User: What chemical problem does this site on the DUF1843 domain-containing protein pose for a nanobody?

Reply: The site is mostly helical and mixes greasy side chains with acidic, basic and neutral polar ones. A binder has to cover the hydrophobic surface without stranding polar groups that would otherwise face water. All structures and binding outcomes here come from computer prediction rather than measurement.

User: Here are the sequences, numbered sequentially along each chain rather than by an antibody scheme.

Target: MKNFANAEFSPEVIDLMTIALEAAVATLPEPVHSSHVNALAESILRTAGAGERDILNLQRIALMELQLATRN

Starting nanobody: QVQLVESGGGLVQPGGSLRLSCAASGSFDYILMMGWYRQAPGEQRESVASMASNGFTEYADSVKGRFTISRDNAKNTVALQMNSLKPEDTAVYYCHAIVISYKTIGAYWGQGTQVTVSS

In silico complex, binder last:
């Protein structure tokens, strides 16, 4: 079935990912480091690629992964 | 504005090899993913191979073991090594990139390069 291989990110999914990224970044204390923005976006891309479409879930998972990666 | 420019397409016999290249240029902060899609006449565009910023790769089942995606971060270039080519690989191959710009995520496409596998 050829259409199932078309799991590219549609414009609608790209919009969801951007909304989730912006919301996640808005919760970060200043100054906001570009490495943190990139890590959040990487998490959102991976999670959306696995099928997640709920903006709050995308945001929460990305923030949780960032917190785990930056613990001291 | 981001531009993706493909090269390396052509005509090859079954069992042959080709290497596609795609260079990204323009204004962006970070490349999240680059990859390749293809579209045969009368068919929908399908994913072929992708590489995320962390090096994770995915391949369509139909190309696993035959195609290899690689990336040169210093040149913002992705390549697709296509071995053991079959007539069913005949398609226009498109470069695709997902990037961050001003805390927004954008998706971009190249103009495509033709690959024809025929005896």

Every edit is to the nanobody, and each trial is compared with the reference, the best design so far. What do K103L and T104R in CDR3 do?

Reply: Predicted binding is improved, and both edits enter the reference. Leucine keeps the lysine's contact with target V25 and adds V37, while arginine keeps the threonine's contact with target T18 and forms a salt bridge with E22. Both matches make chemical sense, but their contributions cannot be separated.

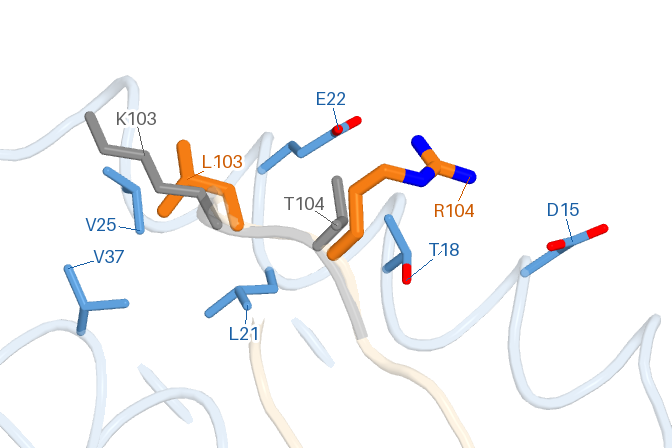
K103L and T104R near target T18, E22, V25 and V37, with old side chains gray, new ones orange and target residues blue. Each close-up shows one of several predicted models, with close polar atoms joined by dashes; the text goes by what most predictions agree on, which may be fewer bonds.

User: What about L103I?

Reply: Predicted binding is essentially unchanged, so leucine stays. Isoleucine holds target V25 but trades V37 for L21 and E22, and binder I98 picks up target I14. Either branched hydrocarbon seems to suit this patch.

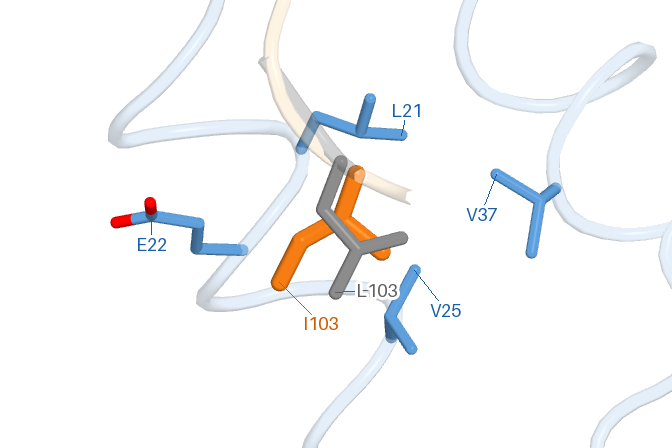
L103I beside target L21, E22, V25 and V37.

User: And S53K in CDR2, together with R104H?

Reply: The pair is predicted to impair binding and is dropped. Serine's hydrogen bond to target E42 gives way to a glancing lysine contact, despite the complementary charge. The shorter, mostly neutral histidine loses the salt bridge to target E22 and only grazes T18. Either change could be responsible.

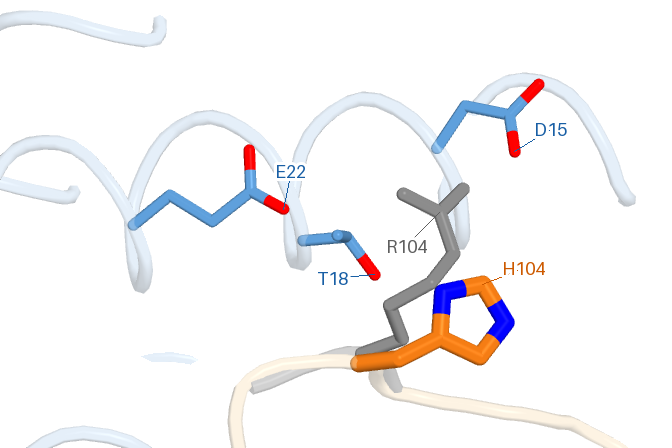
R104H with target D15, T18 and E22.

User: How does L32E in CDR1 fare?

Reply: Predicted binding is sharply reduced, and the edit is rejected. Leucine lies against target A41, E42 and L45, whereas glutamate loses A41. The pose shifts, and binder Y30 and S53 both lose their hydrogen bonds to target E42. An acid pressed against another acid and a leucine is probably both repelled and deprived of water.

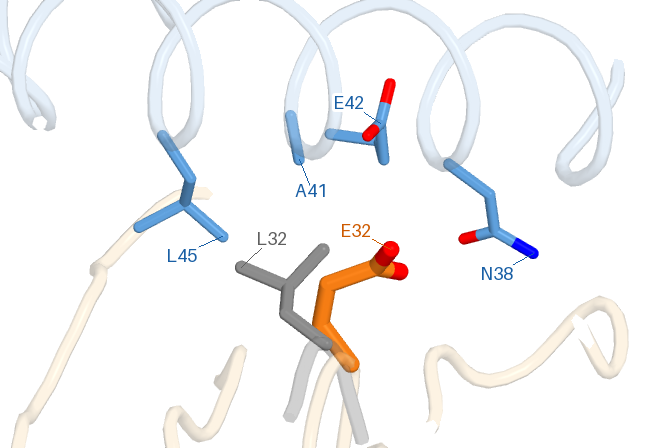
L32E among target N38, A41, E42 and L45.

User: What happens with Y30P, in the same loop?

Reply: The predicted effect is strongly negative, so tyrosine remains. It rests against target N38 and E42 and hydrogen-bonds to E42, while proline retains only N38. Losing the tyrosine's reach and hydroxyl is a likely cause, and proline may also constrain the loop.

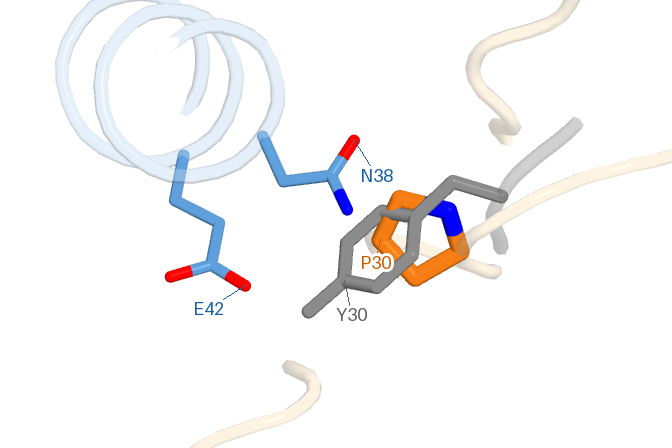
Y30P next to target N38 and E42.

User: What of I100F with L103E, both in CDR3?

Reply: This variant is far inferior by the predicted score and is set aside. In the reference, I100 meets target N38 and A41, and L103 meets target V25 and V37. The variant cannot be placed reliably, so its contacts are unknown. The ring may crowd the site, or the charge may be unwelcome beside the valines.

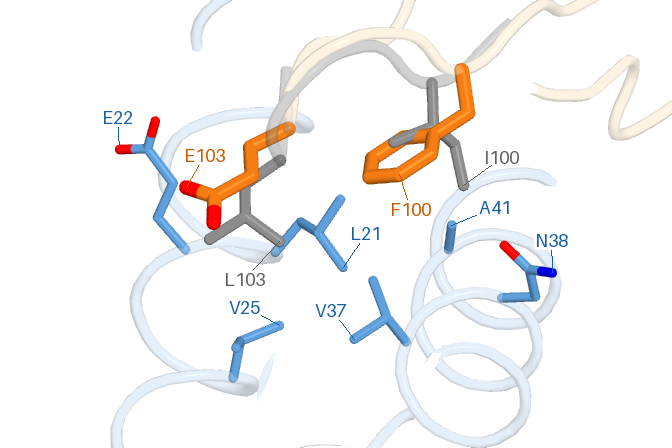
I100F and L103E with target L21, E22, V25, V37, N38 and A41.

User: Suppose L32P, L103G and I105R are combined.

Reply: They are predicted to diminish binding greatly, and none is kept. The binding arrangement is again too uncertain to interpret. Besides L32 and L103, the variant gives up I105, which contacts target M17 and L21 and makes a backbone hydrogen bond to T18. Stripping so much hydrophobic surface plausibly hurts, though no single edit can be blamed.

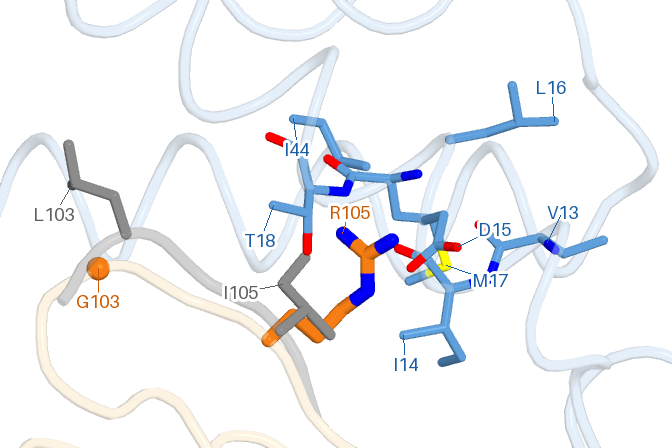
I105R and L103G, laid onto the earlier design's pose, with target I14, M17, T18 and neighbors.

User: What does N54E in CDR2 do?

Reply: It is predicted to boost binding and joins the reference. Asparagine has no lasting target contact, but glutamate forms a salt bridge with target R46 and leans against E42. The attraction to arginine apparently outweighs having a like charge nearby.

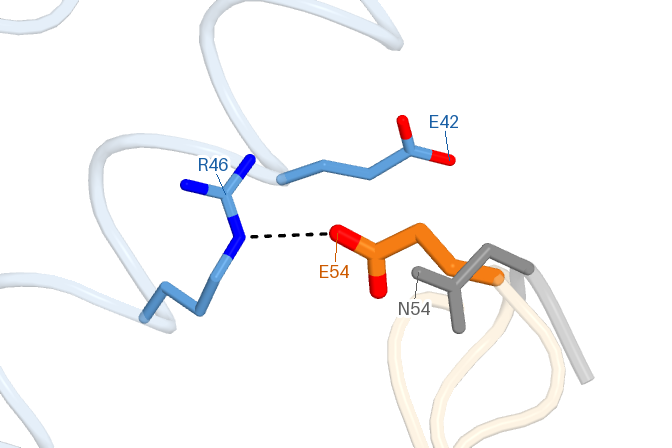
N54E with target E42 and R46.

User: How about E58N in CDR2, with I100V and Y102L in CDR3?

Reply: Predicted binding is about level, so the reference stands. Binder positions 58 and 102 make no consistent target contact before or after. At 100, isoleucine's contact with target A41 becomes a light brush of valine against L21, V37 and A41.

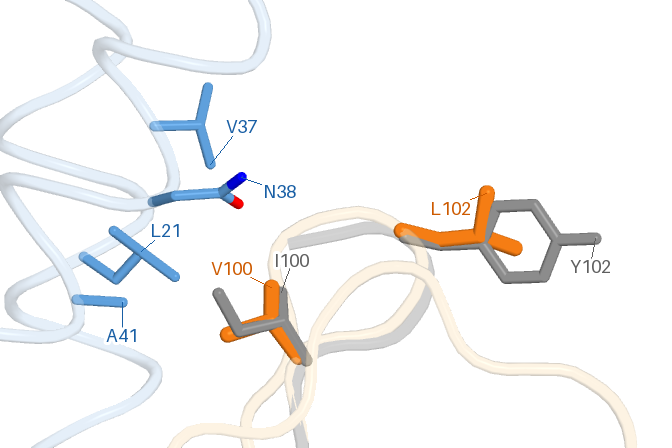
I100V and Y102L with target L21, V37, N38 and A41.

User: And Y30A and E54D, along with I98L in CDR3?

Reply: The predicted effect is negative, and the set is discarded. Alanine loses target E42, including the hydrogen bond, and scarcely reaches N38. Aspartate keeps the salt bridge to target R46 but no longer touches E42. Leucine at 98 keeps target F9 and gains I14, which binder A107 loses. Given Y30P, the missing tyrosine is a reasonable suspect, though it is not isolated here.

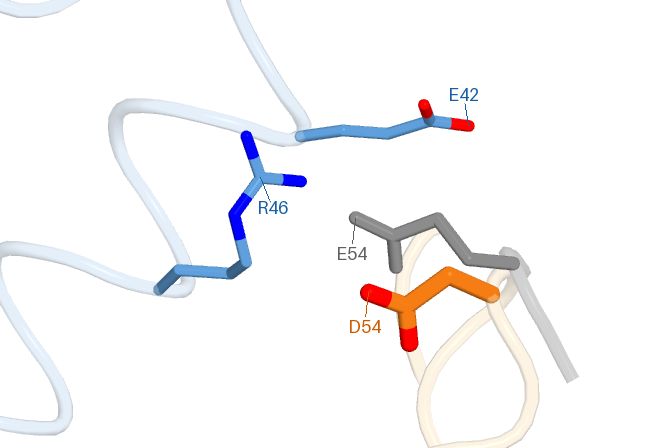
E54D with target E42 and R46.

User: What if L103I is paired with I105L?

Reply: Predicted binding is reduced, so neither is adopted. Isoleucine at 103 keeps target V25 and exchanges V37 for E22. Leucine at 105 preserves target M17 and the backbone hydrogen bond to T18, but loses I14 and L21. Since L103I alone makes little difference in an earlier reference, I105L is the likelier cause. Branching seems to matter here even at equal size.

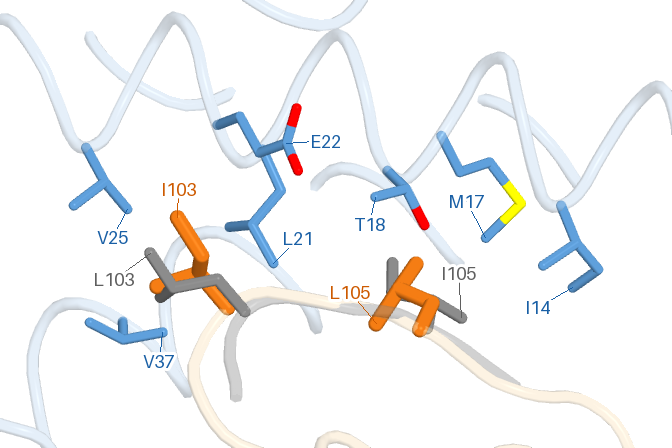
I105L and L103I with target I14, M17, T18, L21, E22, V25 and V37.

User: What comes of S53N with G106A in CDR3?

Reply: The predicted effect is neutral, and the reference is retained. Asparagine only skims target E42, without serine's hydrogen bond. Alanine, like glycine, makes marginal contact with target I14, which binder I98 now also reaches. The serine's bond may be dispensable, or its loss may be offset.

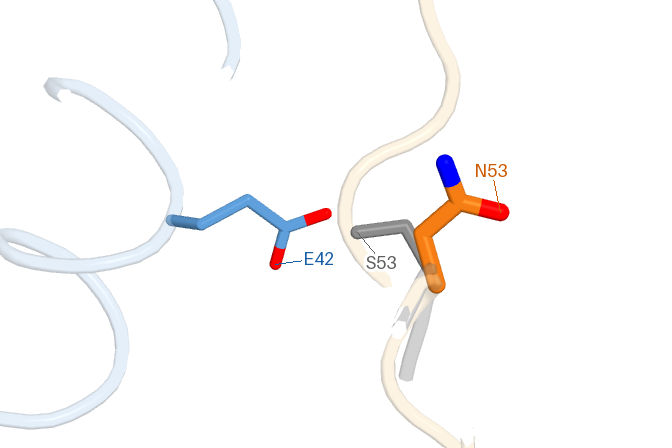
S53N beside target E42.

User: And L32F with S53A?

Reply: Together they are predicted to impair binding severely, and both are left behind. Phenylalanine keeps target E42 but trades A41 for F4 and L45, while alanine loses hold of the target. The pose moves, bringing binder I98, I100 and I105 onto target L45, and binder E54 loses target E42 and its salt bridge to R46. The bulky ring may force this rearrangement, which the new hydrophobic contacts do not make up for.

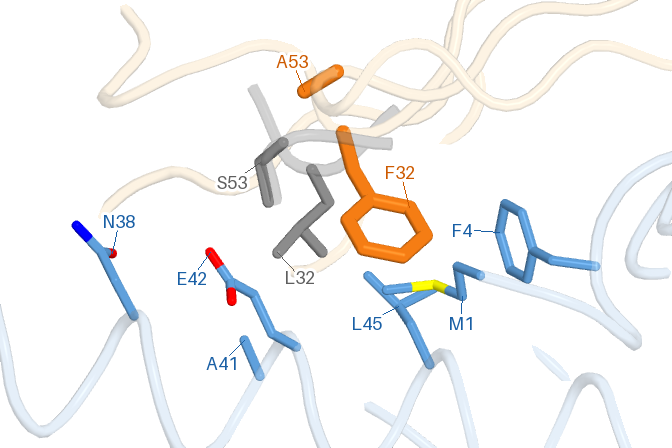
L32F and S53A with target F4, A41, E42, L45 and neighbors.

User: What does I100V do by itself?

Reply: Predicted binding shows no real change, and isoleucine stays. Valine again swaps the firmer contact with target A41 for faint ones with L21, V37 and A41. This position appears to tolerate a slightly smaller hydrocarbon.

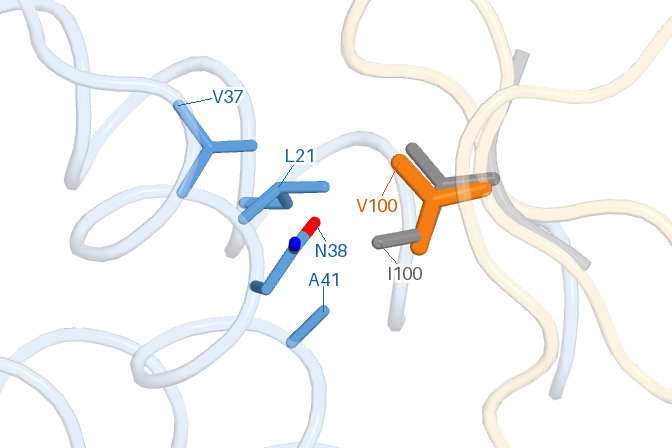
I100V among target L21, V37, N38 and A41.

User: How do A52T and F56I in CDR2 fare with G106L?

Reply: The combination is superior by the predicted score and becomes the reference. Neither A52 nor F56 engages the target consistently, whereas threonine lightly touches target L45 and isoleucine lies against R46. Leucine at 106 gives up glycine's faint contact with target I14. Elsewhere, binder M33, E54 and I98 gain packing with target F9, R46 and I14, respectively. A closer fit around the arginine, whose stem offers nonpolar surface, may help, but the credit cannot be divided.

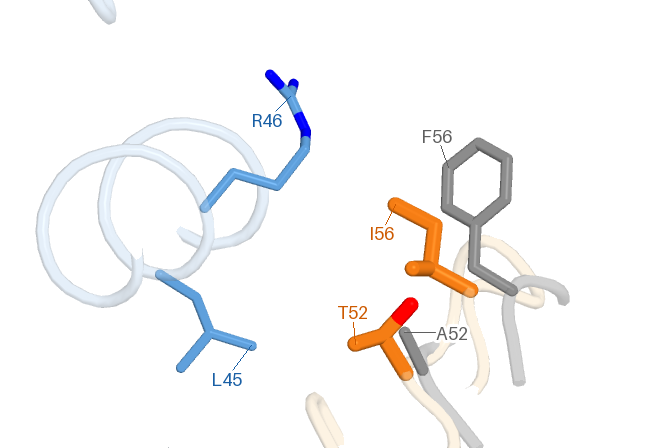
A52T and F56I with target L45 and R46.

User: What about Y30Q with L32F?

Reply: Predicted binding is greatly reduced, and the reference is kept. Glutamine hydrogen-bonds to target N38 but abandons E42, and phenylalanine exchanges target A41 for L45. Binder S53 loses its hydrogen bond to target E42, and binder E54 loses packing against target E42 and R46. Framework Y37 gains a hydrogen bond to the backbone of target A7. Disruption around E42 is a plausible explanation, with either edit a possible source.

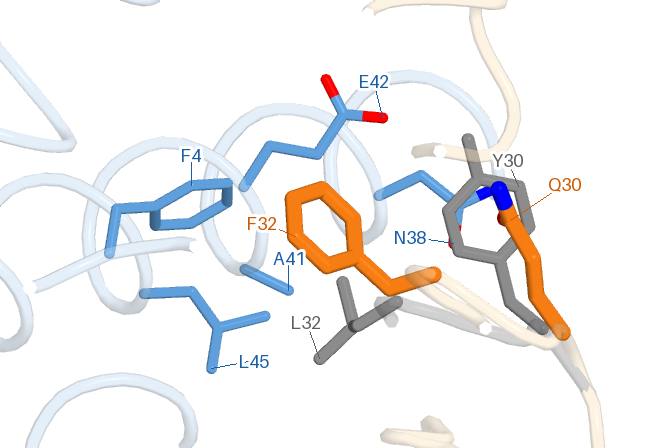
Y30Q and L32F with target F4, N38, A41, E42 and L45.

User: Which design is best overall?

Reply: The one carrying A52T, N54E, F56I, K103L, T104R and G106L. Its predicted binding is greatly improved over the start, and its interface is modelled with confidence.

Final nanobody: QVQLVESGGGLVQPGGSLRLSCAASGSFDYILMMGWYRQAPGEQRESVASMTSEGITEYADSVKGRFTISRDNAKNTVALQMNSLKPEDTAVYYCHAIVISYLRILAYWGQGTQVTVSS

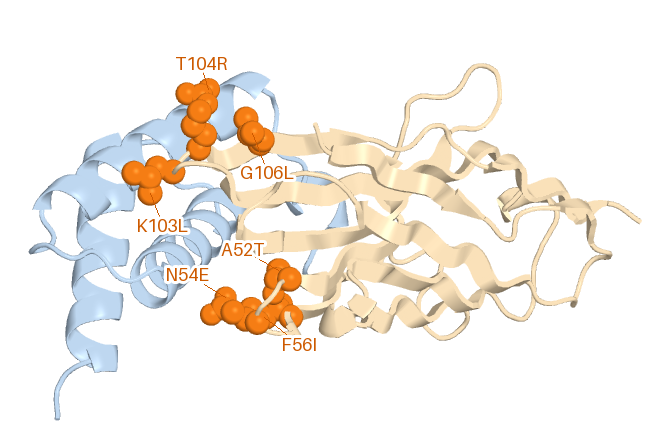
The final complex, with the target pale blue, the binder pale orange and side chains that differ from the start as orange spheres.

User: So what does this target want from a binder?

Reply: The predictions favor branched hydrocarbons along CDR3: isoleucine at 105 for target I14, M17 and L21, leucine or isoleucine at 103 for target V25, and isoleucine or valine at 100 near target A41. Binder M33 and I98 cover target F9.

Around target E42, they favor tyrosine at 30 for packing and a hydrogen bond, leucine at 32, and a small polar residue at 53. Target R46 suits glutamate at 54, with isoleucine at 56 alongside. Arginine at 104 lies on target T18, but its salt bridge to E22 is absent from the final model, so that pairing is less certain.

The predictions argue against an acid at 32 or proline at 30. With less certainty, because these edits come in combinations, they also disfavor other replacements for Y30, aromatic bulk at 32 or 100, an acid or glycine at 103, and leucine or arginine at 105.